# Nanobody Mutations Against an Hpt Domain

The target is an Hpt domain-containing protein from unclassified Halobacteriovorax.

Target sequence: MIFVKADIDPELVSLIPDFIKYTLLDYEKLSSFYKLNDIGGMSSVCHTILGSAKSYGFFQLDQIVFNLQKALKDGDEDSLQKWFETLSRYAEFLKEQYC

Starting nanobody, numbered sequentially along the chain: QVQLVESGGGLVQPGGSLRLSCAASGSIFSSIIMGWYRQAPGKQRELVAHILNPRFLKYADSVKGRFTISRDNAKNTVYLQMNSLKPEDTAVYYCNEYRAYYDPENGGGRLTPSSWGQGTQVTVSS

Structure prediction before any mutation:
């Protein structure tokens, strides 16, 4: 997946710093649960991210986390690893573009 | 087509309170970021508060602790409770909604405001 910045109207740019901050904090929680193999914890954080990503125009984030959540529900460890690694690269992209 | 109707403005003394309402017609209200803006004469429009859900809400520094934004998704309505009003709060108040959609030409998403309504006047004076 090639990562692209969301196109945010200039009047709405002030909304984005808090969204990025909380998304990156949620990523850190998800990463901790992944290392512990805590499926319930991961699923809970996926729900949290999915509650806002699309509404803020971050459709790539929404797609990545949706697929991660699906892998959790299906018990698909190969997809779980794939989408978690994709999310980790996306988190670095967010840090580079918005931090 | 979504229409936004602001109401609840009026004349109030300093230290008083007002509750603004913004009624929306038709649309998927619960997944939309709602906001209140204000514009005083000769000044640029400024964000007062926005809300998606209880986790994602924010206030301008000038109104923190005095104003409270809330939404009732069953009524498609956003509220702004304004307490401890000051003369500098005098402005026309607008609500707006922000829609996100996929933009295949950019390969990403786009977040844009809707049309602005007429607003509701708030005047804080002795």
């Amino acid at each position: 997946m090639i990562f692209v910045k969301a196109d945010i109207d200039p009047e709405l740019v002030s909304l984005i710093p808090d969204f990025i901050k909380y998304t990156l904090l949620d990523y850190e929680k998800l990463s901790s649960f992944y290392k512990l193999n805590d499926i319930g914890g991961m699923s809970s954080v996926c729900h949290t991210i999915l509650g806002s990503a699309k509404s803020y125009g971050f459709f790539q984030l929404d797609q990545i986390v949706f697929n991660l959540q699906k892998a959790l529900k299906d018990g698909d460890e190969d997809s779980l690893q794939k989408w978690f690694e994709t999310l980790s690269r996306y988190a670095e992209f967010l840090k580079e573009q918005y931090c | 087509q979504v229409q936004l109707v602001e109401s609840g403005g009026g004349l109030v003394q300093p230290g008083g309170s007002l509750r603004l309402s913004c009624a929306a017609s038709g649309s998927i209200f619960s997944s939309i970021i709602m906001g209140w803006y204000r514009q005083a004469p000769g000044k640029q429009r400024e964000l007062v508060a926005h809300i998606l859900n209880p986790r994602f809400l924010k206030y301008a520094d000038s109104v923190k602790g005095r104003f409270t934004i809330s939404r009732d998704n069953a009524k498609n309505t956003v509220y702004l409770q304004m307490n401890s009003l000051k003369p500098e709060d005098t402005a026309v108040y607008y609500c707006n909604e922000y829609r996100a959609y996929y933009d295949p030409e950019n390969g990403g998403g786009r977040l844009t405001p809707s049309s602005w309504g007429q607003g509701t006047q708030v005047t804080v004076s002795s």

The structures and the outcomes below are both computed, not measured: they are what a structure prediction model expects, and real binding may differ.

## Trial 1: Y102H

Problem: Y102 sits in CDR3 of the binder, where its ring rests against F59 of the target. The mutation replaces tyrosine with histidine, which is smaller and more polar but still aromatic. Can I order Y102H without worrying about losing binding?

Solution: Yes, predicted binding should hold steady. H102 keeps the contact with F59, probably because one aromatic ring can stand in for another here. Elsewhere, the side chain of the binder's Y37 gains a hydrogen bond to the backbone of the target's E11, but the ranking does not move with it. The mutation is not carried forward, and the starting design remains the parent.

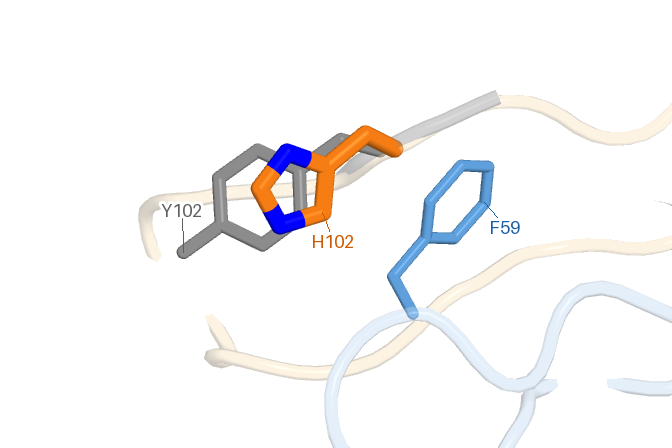
Close-up of Y102H with the old side chain in gray, the new one in orange and the target's F59 in blue. Throughout, dashed lines are the polar contacts of just the one model drawn; the description keeps to bonds found in a majority of the models.

## Trial 2: Y102V

Problem: The same CDR3 position is changed again, this time to valine. In the parent, Y102 touches the target's F59. Valine is smaller, greasy and has no ring. Would Y102V be a step backward for this binder?

Solution: No, the prediction is more like standing still. V102 still reaches F59, and a greasy side chain of modest size may be enough for this contact. The binder's A100 loses its contact with S55 of the target, with no visible cost in the ranking. The parent stays as it is.

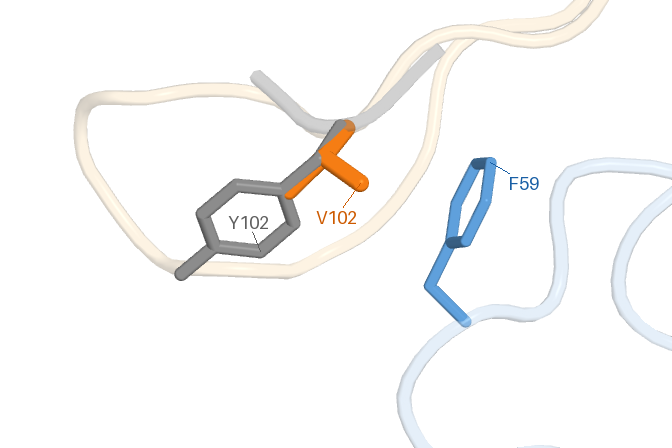
Close-up of Y102V beside the target's F59.

## Trial 3: S31T

Problem: S31 lies in CDR1 of the binder. Its backbone, not its side chain, makes a hydrogen bond to S55 of the target. Threonine keeps the hydroxyl and adds a methyl group. Predict the consequence of S31T for target engagement.

Solution: Probably no change in engagement. T31 makes the same backbone hydrogen bond to S55. Since the side chain is not part of that bond, a small change to it likely matters little. The parent is kept without the mutation.

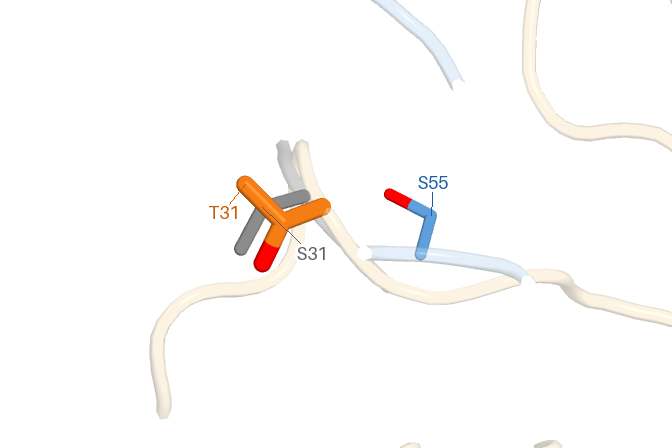
Close-up of S31T beside the target's S55.

## Trial 4: L52S/G109V

Problem: Two mutations arrive together. L52, in CDR2 of the binder, lies against S52, S55 and Y56 of the target. G109, in CDR3, shares a backbone-to-backbone hydrogen bond with the target's D7. The first mutation swaps a large greasy side chain for a small polar one, and the second puts a branched side chain where there was none. Can I order L52S/G109V without worrying about losing binding?

Solution: No, predicted binding likely drops, and by a large margin. The model cannot settle on a reliable placement for the variant, so there are no new contacts to read. Serine probably gives up much of leucine's greasy surface against Y56, but the trial cannot say which mutation does the damage. The parent is unchanged.

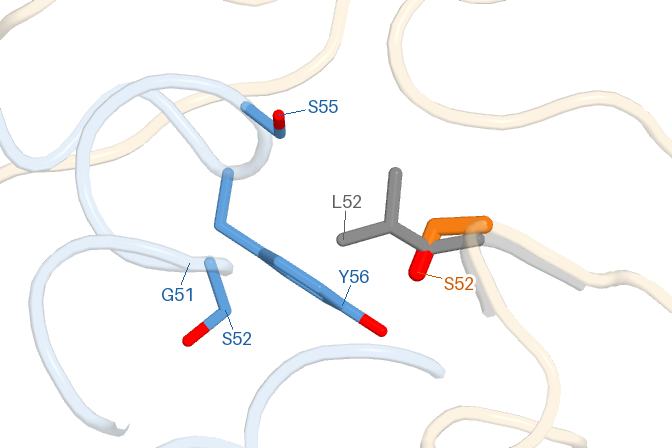
Close-up of L52S, laid onto the parent's pose, with the target's G51, S52, S55 and Y56.

## Trial 5: L111S

Problem: L111 is a CDR3 residue of the binder. Its side chain lies against I8, L12 and Y56 of the target, while its backbone hydrogen-bonds with the backbones of D7 and D9. The mutation puts a small, polar serine in its place. Would L111S be a step backward for this binder?

Solution: Yes, predicted binding worsens greatly. The variant has no trustworthy pose, so its contacts are unknown. As a single mutation, it does point to the side chain itself: serine is likely too small and too polar to replace leucine among greasy target residues. The parent stays.

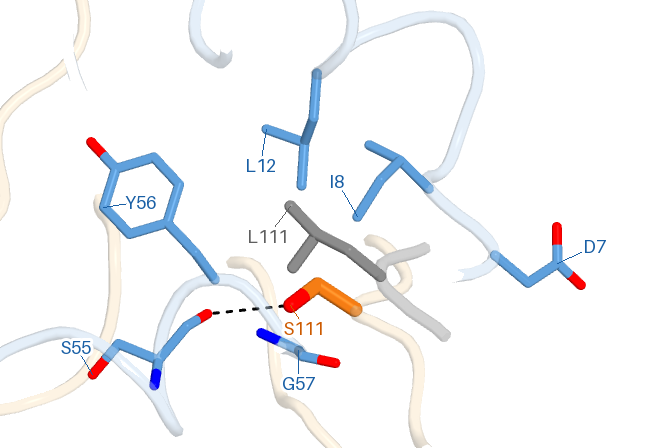
Close-up of L111S with the target's D7, I8, L12, S55, Y56 and G57.

## Trial 6: N106P

Problem: N106 sits in CDR3 of the binder and comes only loosely near V4 of the target. Proline would remove its polar side chain and stiffen the loop. Predict the consequence of N106P for target engagement.

Solution: Probably no change in engagement. P106 stays at the same loose distance from V4. The binder's R55 loses a contact with the target's T48, again without a shift in the ranking. A residue that contributes so little contact can probably be exchanged at little cost. The parent is retained.

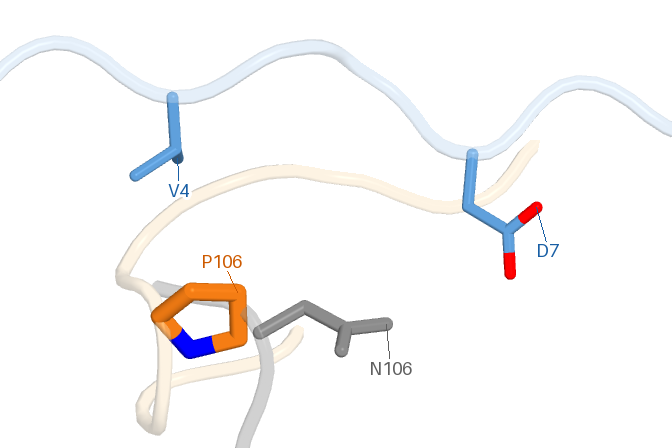
Close-up of N106P with the target's V4 and D7.

## Trial 7: Y98E

Problem: Y98, in CDR3 of the binder, rests its aromatic side chain on L12 of the target. Glutamate would replace the ring with a negative charge. Can I order Y98E without worrying about losing binding?

Solution: No, predicted binding likely falls a long way. The model offers no dependable pose for E98. A charged side chain is a poor partner for a leucine, and the acidic E11 close by may make a negative charge less welcome still. The parent continues with Y98.

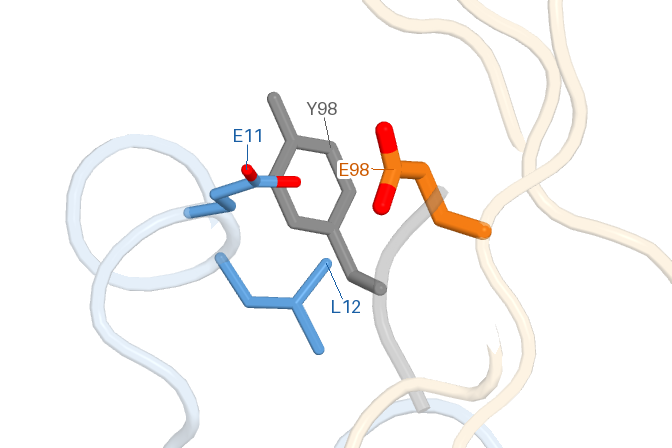
Close-up of Y98E with the target's E11 and L12.

## Trial 8: P104Y

Problem: P104 is a CDR3 residue of the binder with no lasting contact to the target in the parent. Tyrosine brings a large aromatic ring and a hydroxyl. Would P104Y be a step backward for this binder?

Solution: No, a step forward is predicted. Yet Y104 itself shows no steady contact with the target in this model. Other binder residues shift: Y37 gains a side-chain hydrogen bond to the backbone of E11 and R55 now touches Y22, while R55 leaves T48 and A100 leaves S55. These changes do not clearly explain the gain, especially as the Y37 bond also appears with Y102H, which ranks level. P104Y is carried forward and defines the new parent.

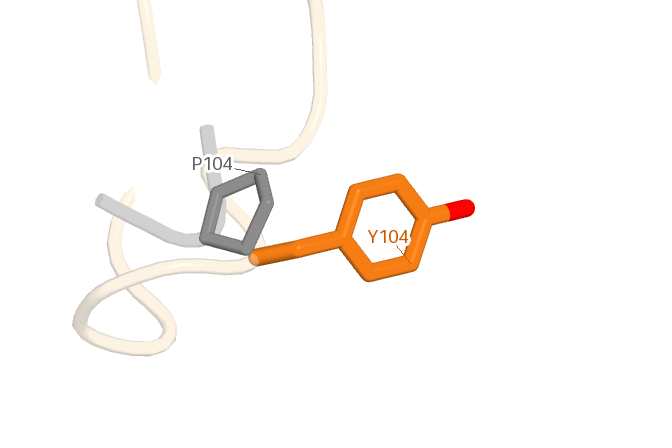
Close-up of P104Y, with no target residue close enough to be drawn.

## Trial 9: K58R/R110L

Problem: In the new parent, K58 of CDR2 uses its side chain to hydrogen-bond to the backbone of the target's S14, and R110 of CDR3 lies against D7. K58R keeps the positive charge on a bulkier group; R110L removes a positive charge beside an acidic residue. Predict the consequence of K58R/R110L for target engagement.

Solution: Probably much weaker engagement. No pose of the variant is reliable enough to show what either new side chain does. Losing the charge opposite D7 is a plausible part of the harm, but the two mutations are not separated. The parent keeps K58 and R110.

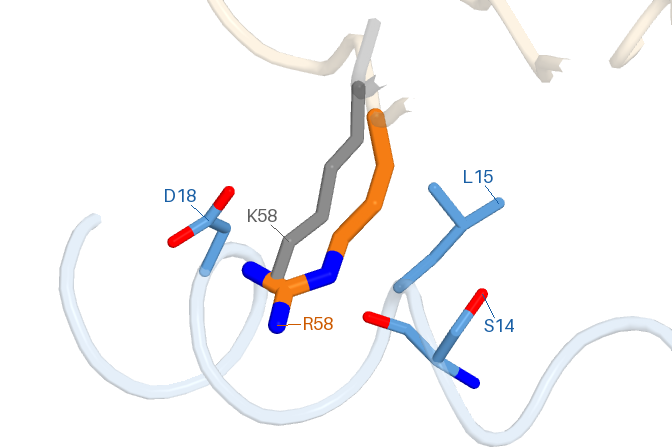
Close-up of K58R with the target's S14, L15 and D18.

## Trial 10: L52I/Y98P

Problem: L52 in CDR2 of the binder still covers S52, S55 and Y56 of the target, and Y98 in CDR3 now touches both L12 and L15. Isoleucine is as greasy as leucine but branched differently. Proline is smaller than tyrosine and lacks the ring. Can I order L52I/Y98P without worrying about losing binding?

Solution: No, predicted binding likely drops sharply. The variant's placement is too uncertain to list contacts. Loss of the aromatic surface over L12 and L15 may contribute, but L52I could matter too, and this pair cannot divide the blame. The parent stands.

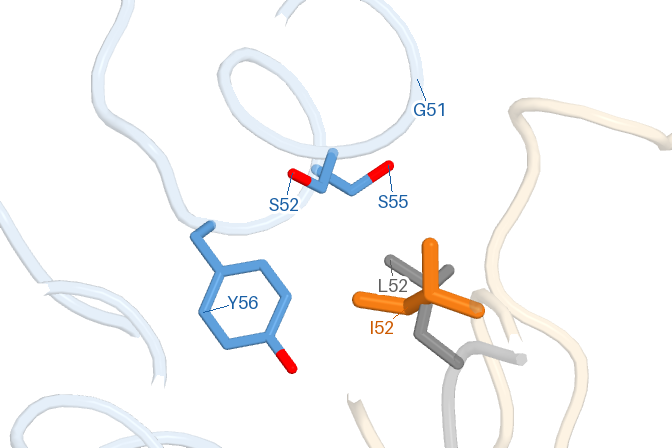
Close-up of L52I with the target's G51, S52, S55 and Y56.

## Trial 11: Y98L/L111Q

Problem: Both mutations fall in CDR3 of the binder. Y98 touches L12 and L15 of the target. L111 sits against I8, L12 and Y56, with backbone hydrogen bonds to D7 and D9. Y98L keeps a greasy side chain but loses the ring; L111Q brings in a polar amide. Would Y98L/L111Q be a step backward for this binder?

Solution: Yes, predicted binding worsens by a large step. The model does not commit to one pose, so the new contacts stay unknown. Glutamine's polar end probably suits the greasy surroundings of position 111 poorly, though the share owed to Y98L is unclear. The parent is unchanged.

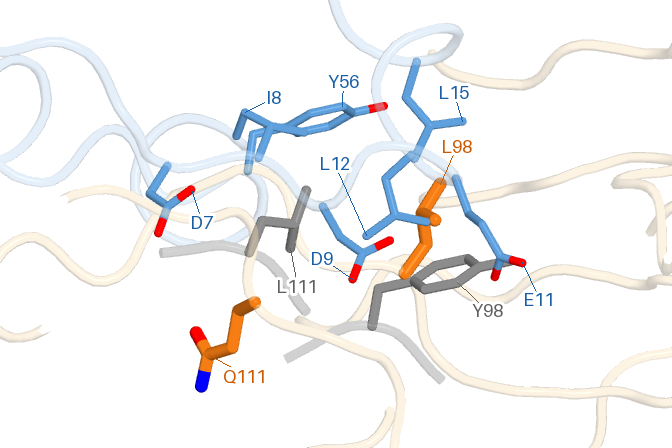
Close-up of L111Q and Y98L, laid onto the parent's pose, with the target's D7, I8, D9, E11, L12, L15 and Y56.

## Trial 12: L111G

Problem: L111 of the binder's CDR3 is changed alone, to glycine. The backbone that bonds to D7 and D9 of the target remains, but the side chain over I8, L12 and Y56 disappears. Predict the consequence of L111G for target engagement.

Solution: Probably far weaker engagement. The variant has no firm predicted pose. With no side chain at all, G111 cannot cover the greasy target residues that leucine covers, which likely accounts for much of the loss. The parent keeps L111.

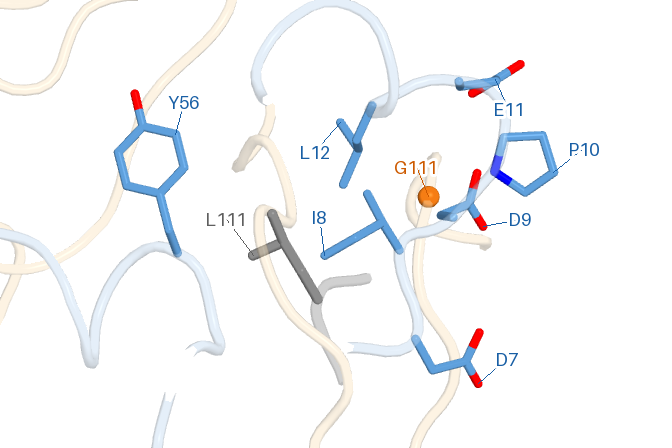
Close-up of L111G, laid onto the parent's pose, with the target's D7, I8, D9, P10, E11, L12 and Y56.

## Trial 13: F56Y/Y102P

Problem: F56, in CDR2 of the binder, lies among F19, Y22, S52 and Y56 of the target. Y102, in CDR3, touches F59. F56Y keeps the ring and adds a hydroxyl, while Y102P trades a ring for a compact, rigid residue. Can I order F56Y/Y102P without worrying about losing binding?

Solution: Yes, predicted binding should improve. Y56 of the binder keeps all four of its predecessor's contacts, and P102 still meets F59. A100 regains S55, while R55 comes near the like-charged K29, which is hardly a benefit. The contacts therefore do not explain the gain, and the two mutations cannot be credited separately. Both are carried forward in the new parent, alongside P104Y.

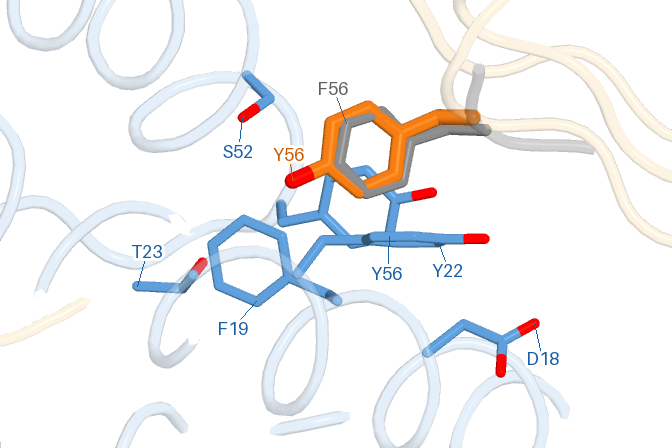
Close-up of F56Y with the target's D18, F19, Y22, T23, S52 and Y56.

## Trial 14: L52Q

Problem: L52 in CDR2 of the binder is now changed by itself. It lies against S52, S55 and Y56 of the target. Glutamine is similar in length but ends in a polar amide. Would L52Q be a step backward for this binder?

Solution: Yes, predicted binding worsens greatly. This time there is a pose to inspect: the side chain of Q52 hydrogen-bonds to the backbone of the target's G51 and still touches S52 and Y56, but it leaves S55. The new bond evidently does not make up for the change, perhaps because a polar amide is costly to bury where leucine sits comfortably. The parent retains L52.

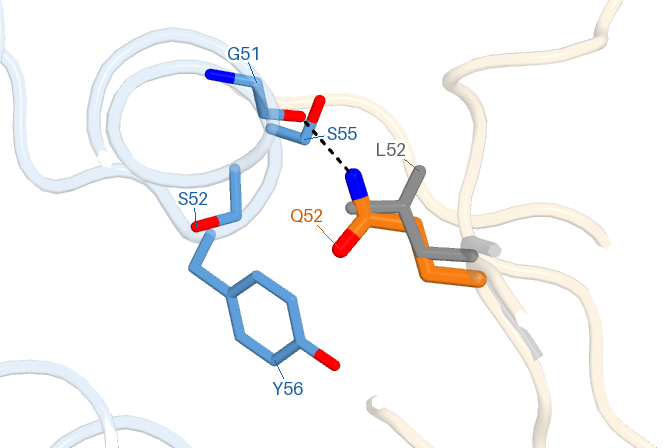
Close-up of L52Q with the target's G51, S52, S55 and Y56.

## Trial 15: G108T

Problem: G108 in CDR3 of the binder passes near V4, F59 and Q60 of the target without firm contact. Threonine gives this bare position a branched, partly polar side chain. Predict the consequence of G108T for target engagement.

Solution: Probably weaker engagement. T108 does make firmer contact with V4 and Q60, and the neighboring G109 gains a backbone-to-backbone hydrogen bond with the target's G57. Against that, Y37 loses its side-chain bond to the backbone of E11. More contact does not mean a better ranking here; the added bulk may disturb the fit, though the contacts do not prove it. The parent keeps glycine.

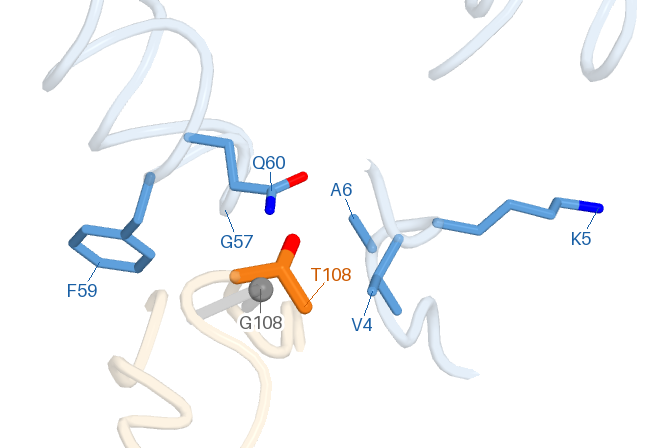
Close-up of G108T with the target's V4, K5, A6, G57, F59 and Q60.

## Trial 16: L111Q

Problem: L111Q now comes alone. In the parent, this CDR3 leucine contacts I8, L12 and Y56 of the target and holds backbone hydrogen bonds with D7 and D9. Can I order L111Q without worrying about losing binding?

Solution: No, predicted binding likely drops, by a clear margin. The side chain of Q111 hydrogen-bonds to the backbone of the target's S55 and touches G57, but the leucine's former contacts are gone. Other binder residues move as well: I33 reaches L12, K58 reaches L15 and Y98 reaches D9, while bonds from Y37 and R45 to E11 and from K58 to S14 disappear. A polar side chain probably cannot replace the greasy contact. The parent is kept.

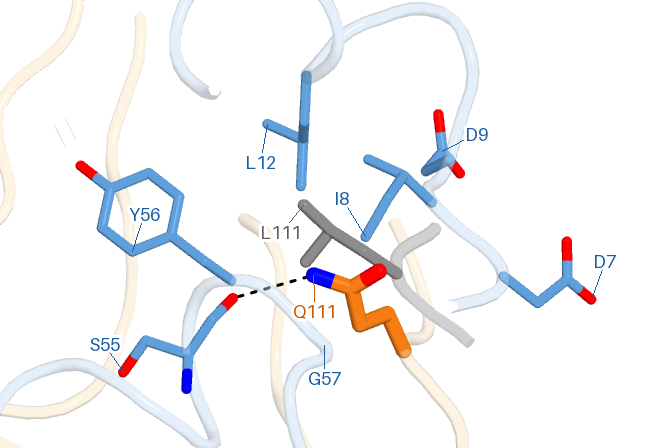
Close-up of L111Q, with the old binder laid onto the new pose, and the target's D7, I8, D9, L12, S55, Y56 and G57.

## Trial 17: L52Q/G108T

Problem: Two mutations already seen singly are combined. L52 of CDR2 lies against S52, S55 and Y56 of the target; G108 of CDR3 only skirts V4, F59 and Q60. Would L52Q/G108T be a step backward for this binder?

Solution: Yes, predicted binding worsens, though less severely than with L52Q alone. Q52 again hydrogen-bonds through its side chain to the backbone of G51, but now touches only S52. T108 comes just within reach of F59. Y37 loses its bond to E11, and N106 loses V4. Replacing leucine's greasy surface with an amide again looks unfavorable, but the contacts do not explain why the pair fares less badly than the single mutation. The parent remains.

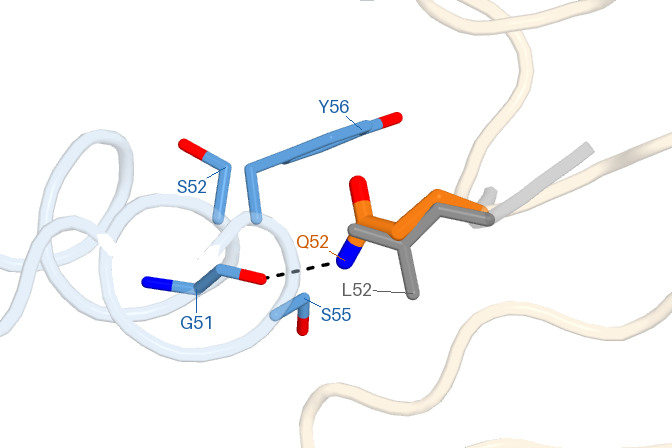
Close-up of L52Q with the target's G51, S52, S55 and Y56.

## Trial 18: I33S

Problem: I33 in CDR1 of the binder rests on Y56 of the target. Serine is much smaller and polar, so the mutation appears to give away greasy contact. Predict the consequence of I33S for target engagement.

Solution: Probably stronger engagement. S33 comes only loosely near S55, but its neighbors shift: H50 now touches Y56, K58 touches L15 and Y37 rests on E11. In exchange, A100 leaves S55, N106 leaves V4 and G109 loses its backbone bond with D7. The smaller side chain may leave room for H50 to reach Y56. I33S is carried forward.

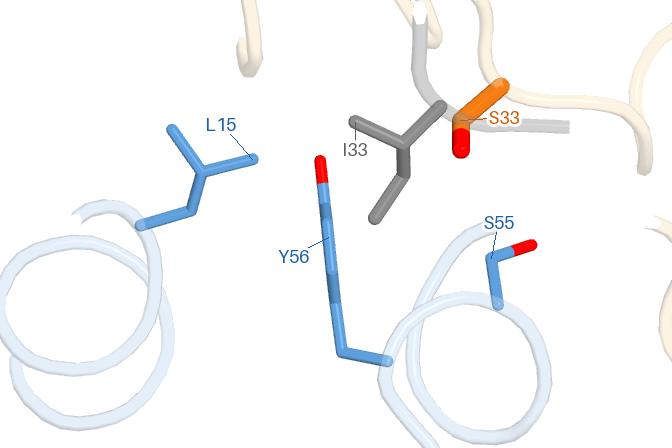
Close-up of I33S with the target's L15, S55 and Y56.

## The final design

The overall best is the last parent, carrying P104Y, F56Y, Y102P and I33S. It is predicted to be far better than the starting design, with moderate confidence in its interface.

Final sequence: QVQLVESGGGLVQPGGSLRLSCAASGSIFSSISMGWYRQAPGKQRELVAHILNPRYLKYADSVKGRFTISRDNAKNTVYLQMNSLKPEDTAVYYCNEYRAYPDYENGGGRLTPSSWGQGTQVTVSS

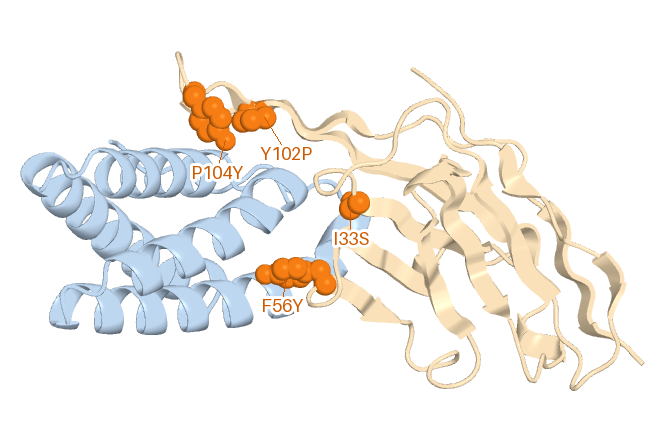
The whole final complex, with the target in pale blue, the binder in pale orange and the side chains that differ from the start as orange spheres.

## What this target wants from a binder

The predictions favor a greasy center. Position 111 should stay leucine: serine, glycine and glutamine all rank lower when tried alone. Position 52 also favors leucine. Glutamine fails there alone and in a pair, while serine and isoleucine fail only beside other mutations, so their own effects remain open.

Aromatic side chains suit two further places. Tyrosine at 98 meets L12 of the target, and a negative charge there is strongly disfavored; proline and leucine are untested alone. At 56, a ring fits among F19, Y22, S52 and Y56 of the target. Tyrosine is acceptable, but its gain is shared with Y102P.

Tyrosine at 104 is favored, and in the final model it does reach D62, Q63 and F66 of the target. Small serine is favored over isoleucine at 33. Position 102 is forgiving, and so, for the single mutations tried, are 31 and 106. Glycine at 108 is best left alone.

The target's acidic patches call for positive charge: R55 pairs with D26 in the final model. Keeping K58 and R110 is prudent, although they were only changed together. Above all, avoid putting polar or charged groups where leucine or tyrosine covers the target's greasy surface, and do not assume that an extra hydrogen bond will repay the loss.